Side-chain replacements in an antibody Fv against a thioesterase

The target was a thioesterase from Alphaproteobacteria: MKNDPRRRELANYHWSAAMETRFADMDVNGHLNNVAIARFFEETRIRFNWALFAGALEGRPRFLVGHVAVDYLAEGRYPAPVTMAYALAEIGRSSFRSAKAMFQDGRCIALCDTVLVHRGESGAAPLPEALRERLEPLLLKG

The starting Fv, with VH and VL each numbered sequentially, was: VH: QVQLVQSGAEVKKPGASVKVSCKASGYTFTDHYLNWVRQAPGQGLEWMGEINPEDGSTYYDEKFQGRVTMTRDTSISTAYMELSRLRSDDTAVYYCARGIVAKKYKRQYWGQGTTVTVSS VL: DIQMTQSPSFLSASVGDRVTITCRASQSITKLVAWYQQKPEKAPKRLIYKASKLSSGVPSRFSGSGSGTEFTLTISSLQPEDFATYYCQQTLFLPPTFGQGTKLEIK

A model of the two together, with the target as the first chain:
Amino acid sequence: MKNDPRRRELANYHWSAAMETRFADMDVNGHLNNVAIARFFEETRIRFNWALFAGALEGRPRFLVGHVAVDYLAEGRYPAPVTMAYALAEIGRSSFRSAKAMFQDGRCIALCDTVLVHRGESGAAPLPEALRERLEPLLLKG
Amino acid sequence: QVQLVQSGAEVKKPGASVKVSCKASGYTFTDHYLNWVRQAPGQGLEWMGEINPEDGSTYYDEKFQGRVTMTRDTSISTAYMELSRLRSDDTAVYYCARGIVAKKYKRQYWGQGTTVTVSS
Amino acid sequence: DIQMTQSPSFLSASVGDRVTITCRASQSITKLVAWYQQKPEKAPKRLIYKASKLSSGVPSRFSGSGSGTEFTLTISSLQPEDFATYYCQQTLFLPPTFGQGTKLEIK
Repeated sequence: MKNDPRRRELANYHWSAAMETRFADMDVNGHLNNVAIARFFEETRIRFNWALFAGALEGRPRFLVGHVAVDYLAEGRYPAPVTMAYALAEIGRSSFRSAKAMFQDGRCIALCDTVLVHRGESGAAPLPEALRERLEPLLLKG
Repeated sequence: QVQLVQSGAEVKKPGASVKVSCKASGYTFTDHYLNWVRQAPGQGLEWMGEINPEDGSTYYDEKFQGRVTMTRDTSISTAYMELSRLRSDDTAVYYCARGIVAKKYKRQYWGQGTTVTVSS
Repeated sequence: DIQMTQSPSFLSASVGDRVTITCRASQSITKLVAWYQQKPEKAPKRLIYKASKLSSGVPSRFSGSGSGTEFTLTISSLQPEDFATYYCQQTLFLPPTFGQGTKLEIK
């Protein structure tokens, strides 16, 4: 994550959203707290899923979170908004790993990887082909 | 046979609201999203938003956020699109449609269109 | 939003001609593009989905190609009923934006 310079460039991501920060997101030192940053990354995943999936996928594929990693690169501040970015880092047979980043004032302040594992009736199952087709163009550029 | 039948033409003054209906038949209403698309005279197609009739959840193009409300009544298999604070550039034909964004790309069905004219 | 830019905006052609309309996406959409035909005072009709697949009942003279950001709709031998306006649409992300349209007129 943090050792890949492609991760720190907004232009290498395929989807992004601006999000407002709130007073409650700050820690006692006046900076965005680590739990708030993690919540912004979770919100990013939900909004991306809605944009990609709403009306587009038949059925309701089930996923479990297999791994989450967050790199905290710089401090963020209220009230400036953040720009959240989403791309794919890897696409496996039954899972994929998202590559997410948080930007504020043109600076990359945090990175997040999340592994989601597709679940069938009897455990892990291959990614639905329709989903794979939608994810492949979203691999991180560069 | 799937049909989408829309309400009749409307003439409105600037600042008013319009509510267009789309009655669905020939399929299970709650199984398929409905989309609203408009077209101003001599202009291109403009996607406005969609509704999931099962739970009423919506997604709107940001251009219409704050002015559009999409609803449905599952007891009569009817979807509604309401556009508020009308302006003269809201003059258009408004279509409801099924199957615009569908993963299996099943057959699309379009309503006949509803002409909304906004004039002073 | 993903911007879809069609070219040309207007096209004048004769019956029997081969016609090509192009569409450029502001970012990669793989093959998730649809093409529509619309005649005056009628609802649009989808011709092509997933860049190259014909919708049911669409004549084989219509074809589509492309991947990534560049897409084409081709009519191999123009017929009188093909004079219409054509739209591309991306179908990867909401909102599923349309191109601005290409009006195909009789020369």

All structures and outcomes in this document were predicted computationally rather than measured.

The first trial, VL Phe93Gly, was strongly disfavored by the calculation. In CDR-L3, the phenylalanine ring had rested against a hydrophobic patch formed by target Trp15, Phe48, Ala51, Leu52 and Leu138. With glycine, the Fv could not be placed reliably on the target. Glycine offers no side chain and loosens the backbone, so the replacement probably removed an anchor. The starting design remained the baseline.

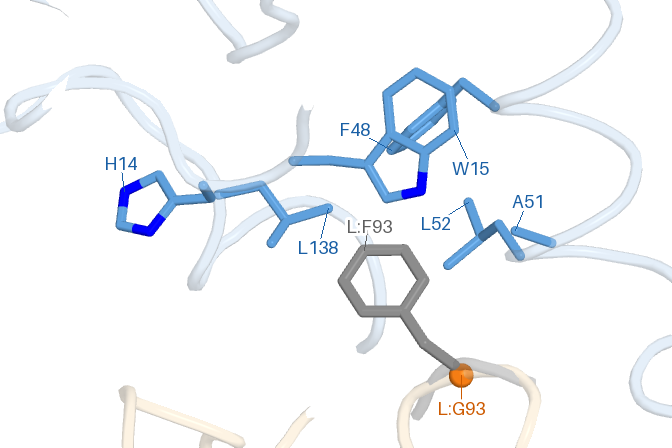
VL Phe93Gly is laid onto the starting pose, with the old residue in gray, the new in orange, and target His14, Trp15, Phe48, Ala51, Leu52 and Leu138 in blue. The close-ups each come from a single predicted structure, whose polar contacts are dashed; the description keeps to bonds found in a majority of the models.

VL Leu32Phe, in CDR-L1, was expected to enhance affinity. Leucine had lain against target Arg134 alone, whereas phenylalanine reached Glu133 as well. A flat ring can cover the aliphatic stems of charged side chains, which may explain its fit to this helix. Elsewhere, VH Asp55 gained a salt bridge to target Arg60. The variant became the baseline.

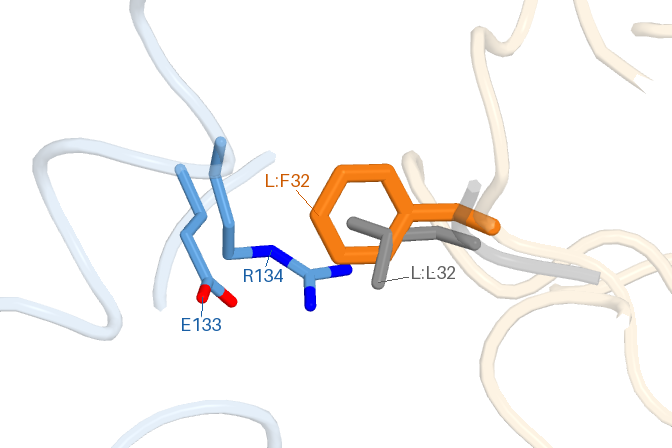
VL Leu32Phe is shown with target Glu133 and Arg134.

VL Lys50Asn left the predicted affinity essentially unchanged. The CDR-L2 lysine had formed a salt bridge with target Glu133, and the shorter, neutral asparagine found no lasting partner. An ion pair often barely repays the cost of stripping water from its charges, as may have been the case here. Lysine was retained.

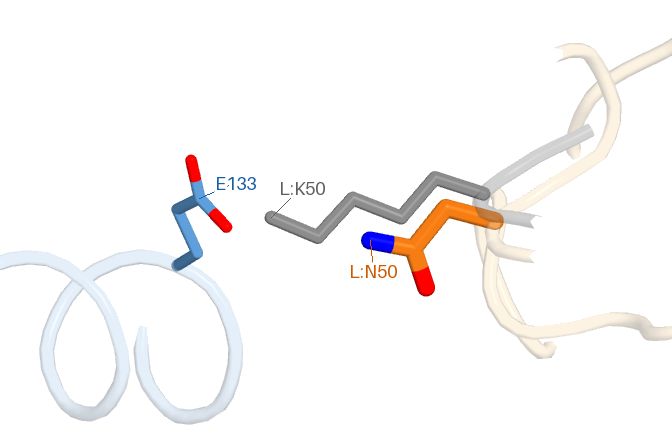
VL Lys50Asn is shown with target Glu133.

The calculation was indifferent to VL Phe93Met. Methionine kept contact with target Phe48 and Leu138 but gave up Trp15, Ala51 and Leu52, and VL Gln27 lost its hydrogen bond to the backbone of target His14. Set beside the glycine result, this suggested that the position needed hydrophobic bulk but not necessarily a ring. The baseline kept phenylalanine.

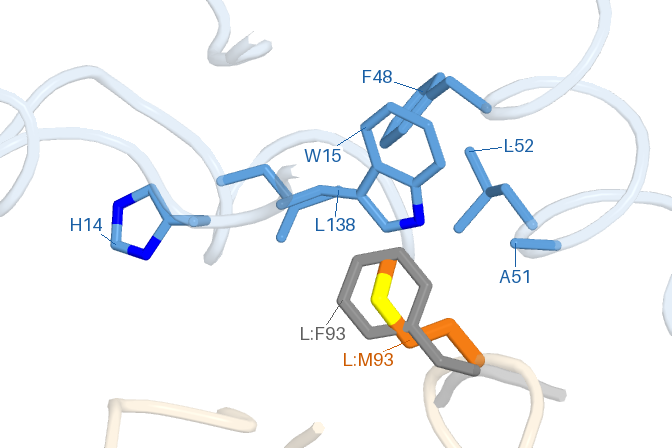
VL Phe93Met appears among target His14, Trp15, Phe48, Ala51, Leu52 and Leu138.

VH Lys103Glu, a charge reversal in CDR-H3, was favored by the calculation. Lysine had lain along target Ala56, Leu57 and Glu58, while glutamate instead formed a salt bridge with target Arg134. VH Tyr105 also settled against target Glu58 and hydrogen-bonded to it, although VL Phe32 lost touch with target Glu133. A negative charge probably suited the neighborhood of the arginine better than a positive one. The replacement was carried forward.

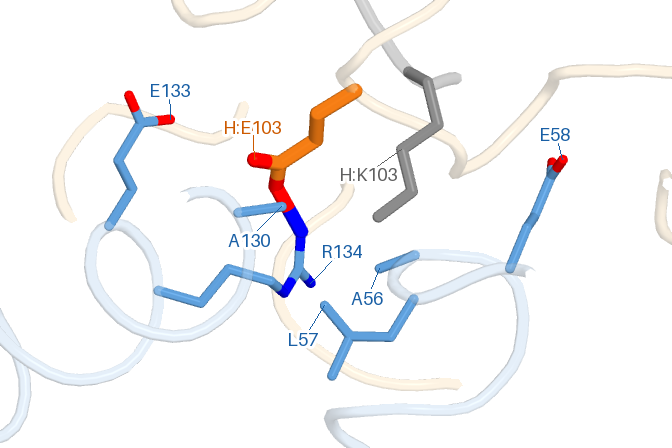
VH Lys103Glu is drawn with target Ala56, Leu57, Glu58, Ala130, Glu133 and Arg134.

VL Phe93Tyr was expected to reduce affinity. The ring still met target Trp15, Ala51 and Leu52 but no longer Phe48, and neighboring VL Leu94 lost its packing against target Ala51. The added hydroxyl was probably hard to accommodate in so nonpolar a site. Methionine, which was tolerated, had preserved the Phe48 contact, hinting that this part of the patch mattered. Phenylalanine stayed.

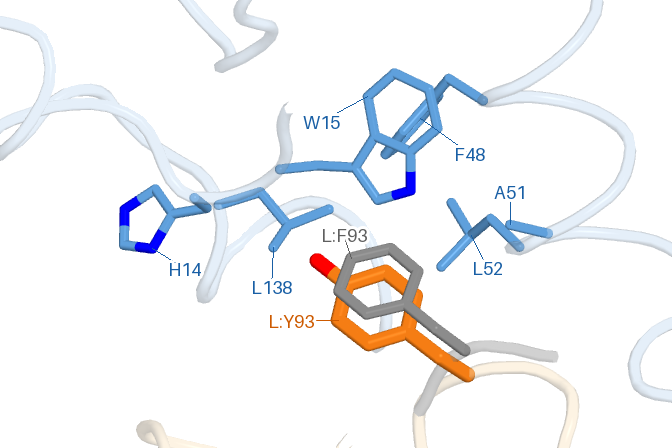
VL Phe93Tyr appears among target His14, Trp15, Phe48, Ala51, Leu52 and Leu138.

VL Leu92Tyr made no appreciable difference to the prediction. Both residues hydrogen-bonded through their CDR-L3 backbone to target Arg134. Tyrosine added a hydrogen bond to the arginine's backbone and lay against target Leu52, Arg134, Pro137 and Leu138, while VL Phe32 regained target Glu133. The contacts did not explain why these additions brought no benefit, and leucine was kept.

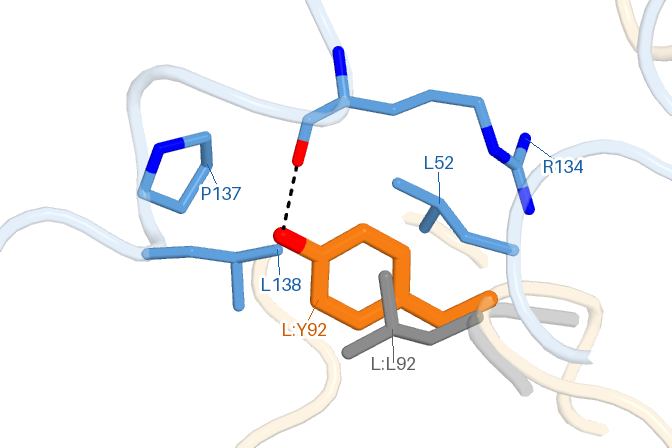
VL Leu92Tyr is shown with target Leu52, Arg134, Pro137 and Leu138.

VH Asn52Glu, in CDR-H2, was neither favored nor disfavored. Asparagine had only grazed target Arg60, and glutamate formed a salt bridge with it. VL Phe32 and VL Leu92 gained packing against target Glu133 and Arg134, respectively, but VH Tyr105 let go of target Glu58. The gains and losses may have canceled, or the acidic residues already in this loop may have satisfied the arginine. The baseline was unchanged.

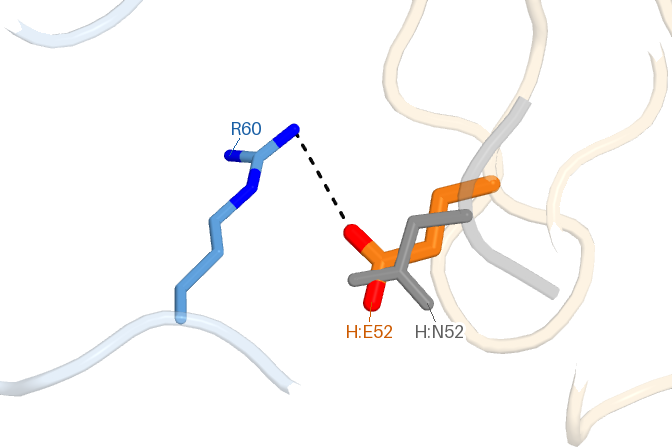
VH Asn52Glu is shown with target Arg60.

With VH Val101Asn, predicted affinity stayed about level. The CDR-H3 valine had touched target Gly55 and Ala56. Asparagine kept only Ala56, and the hydrogen bond from VH Tyr105 to target Glu58 disappeared. Tolerance of a polar amide suggested that little depended on hydrophobic burial here. Valine was retained.

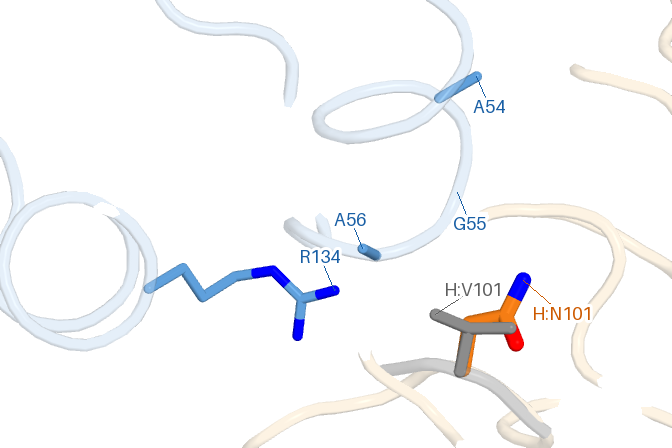
VH Val101Asn is drawn with target Ala54, Gly55, Ala56 and Arg134.

At the adjacent position, VH Ala102Val was neutral in the calculation. Alanine had only brushed target Gly55 and Ala56, and the larger valine made fuller contact with Ala56. However, VH Tyr105 lost both its packing and its hydrogen bond with target Glu58, possibly offsetting that gain. The replacement was not adopted.

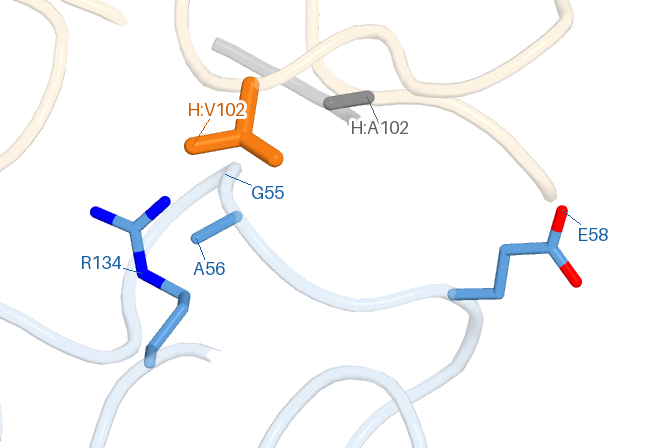
VH Ala102Val is drawn with target Gly55, Ala56, Glu58 and Arg134.

VH Tyr105Phe was expected to leave affinity much as it was. Without the hydroxyl, this CDR-H3 residue lost its hydrogen bond to target Glu58, and the ring ceased to make any consistent contact. The interaction therefore appeared dispensable, and was unlikely to be the main reason that VH Lys103Glu had been favored. Tyrosine remained in the baseline.

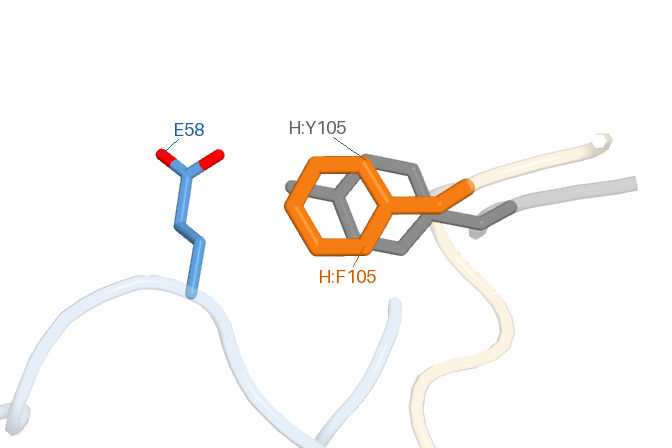
VH Tyr105Phe is shown with target Glu58.

The calculation placed VL Leu94Met on a par with the baseline. Methionine preserved leucine's backbone-to-backbone hydrogen bond and packing with target Ala51, and extended to target Ala54. This CDR-L3 position may have contributed chiefly through its main chain, which the two residues share. Leucine was kept.

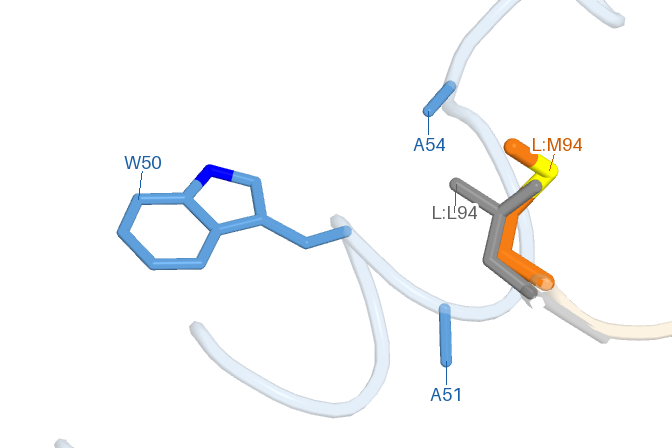
VL Leu94Met appears with target Trp50, Ala51 and Ala54.

VL Thr30Ser, in CDR-L1, was expected to enhance affinity. Serine sat against target Pro137 just as threonine had, and nearby VL Phe32 recovered its contact with target Glu133. Removing a methyl group may have let the loop settle more comfortably. The same recovery had occurred in neutral trials, however, so the contacts did not fully explain the result. This variant became the baseline.

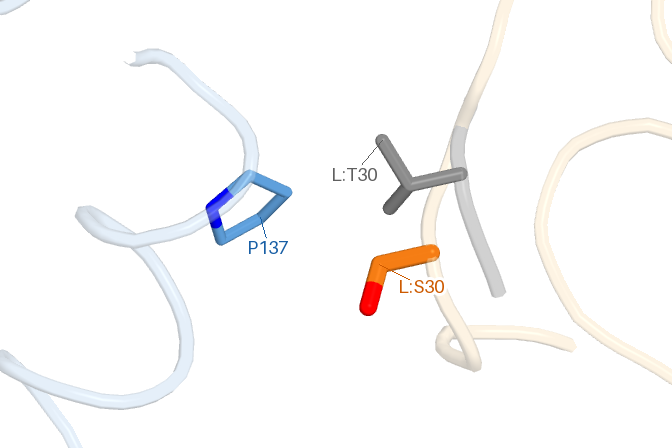
VL Thr30Ser is shown with target Pro137.

VH Val101Thr had little effect on the prediction. Valine had rested on target Ala56, whereas the similarly shaped but more polar threonine only skimmed target Ala54, Gly55 and Ala56. As with asparagine, weakening the contact at this position seemed to cost little. Valine again stayed.

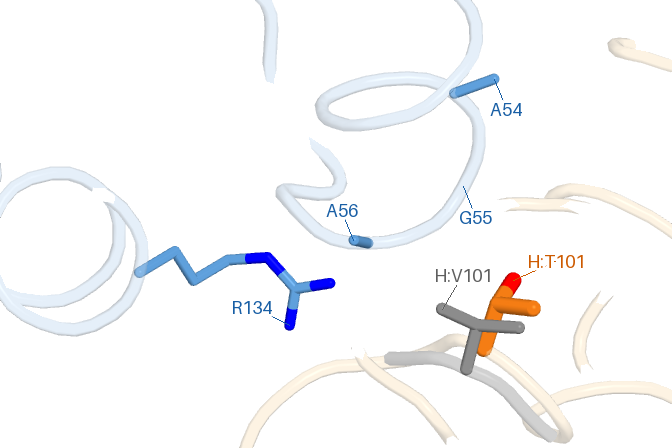
VH Val101Thr is drawn with target Ala54, Gly55, Ala56 and Arg134.

VL Pro96Tyr, in CDR-L3, was favored by the calculation. Proline had made no persistent contact, and tyrosine came only into glancing contact with target Ala54 and Ala56. Meanwhile, packing was lost between VH Glu50 and target Ala54, and between VH Tyr59 and target Trp50. These contacts did not account for the gain, although a change in loop shape or in the pairing of VH with VL was conceivable. The replacement was kept.

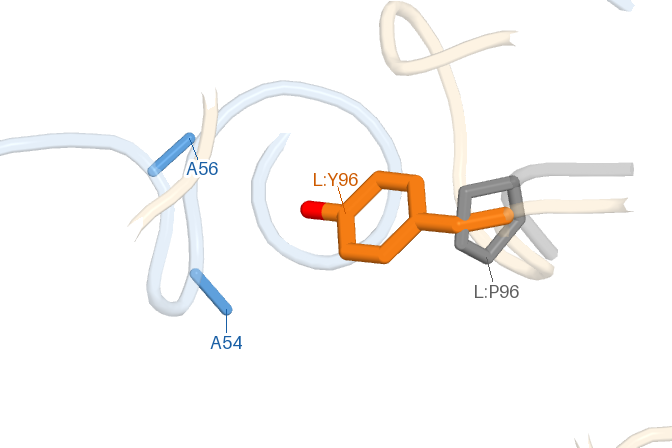
VL Pro96Tyr is shown with target Ala54 and Ala56.

The best design of the series, strongly favored over the start by the calculation, carried VH Lys103Glu + VL Thr30Ser + VL Leu32Phe + VL Pro96Tyr: VH: QVQLVQSGAEVKKPGASVKVSCKASGYTFTDHYLNWVRQAPGQGLEWMGEINPEDGSTYYDEKFQGRVTMTRDTSISTAYMELSRLRSDDTAVYYCARGIVAEKYKRQYWGQGTTVTVSS VL: DIQMTQSPSFLSASVGDRVTITCRASQSISKFVAWYQQKPEKAPKRLIYKASKLSSGVPSRFSGSGSGTEFTLTISSLQPEDFATYYCQQTLFLPYTFGQGTKLEIK

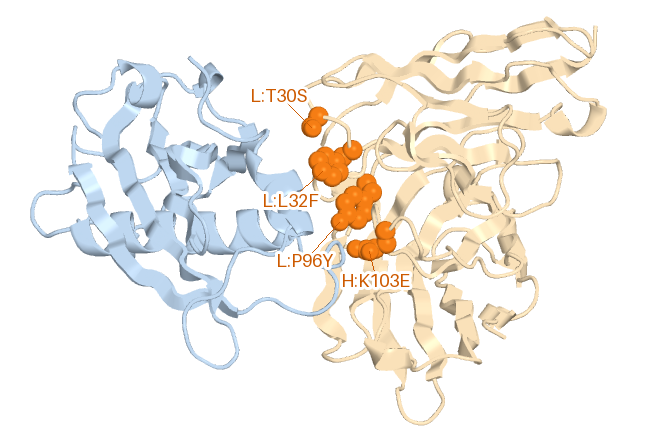
The whole final complex is shown with the target in pale blue, the Fv in pale orange and the side chains that differ from the start as orange spheres.

Against this target, the predictions favored an interface built around CDR-L3. VL position 93 called for a large nonpolar side chain, phenylalanine or methionine, on the patch containing target Phe48 and Leu138. In the confidently modelled final complex, backbone hydrogen bonds flanked this anchor, running from VL Thr91 and VL Leu92 to target Arg134 and from VL Leu94 to target Ala51. The calculation also preferred phenylalanine at VL 32 against target Glu133 and Arg134, a small serine at VL 30 beside target Pro137 and, for unclear reasons, tyrosine at VL 96.

Complementary charges accompanied this core, with VH Glu54 and VH Asp55 facing target Arg60, and VL Lys31 and VL Lys50 facing target Glu133, though VL Lys50 had been replaceable. Glutamate was favored over lysine at VH 103, but its salt bridge to target Arg134 was not among the steady contacts of the final model. Extra bulk at VL 92 or VH 102, another acid at VH 52, and the replacements at VH 101, VH 105 and VL 94 brought no predicted advantage. What the predictions argued against was removing the side chain at VL 93 or adding a hydroxyl to its ring.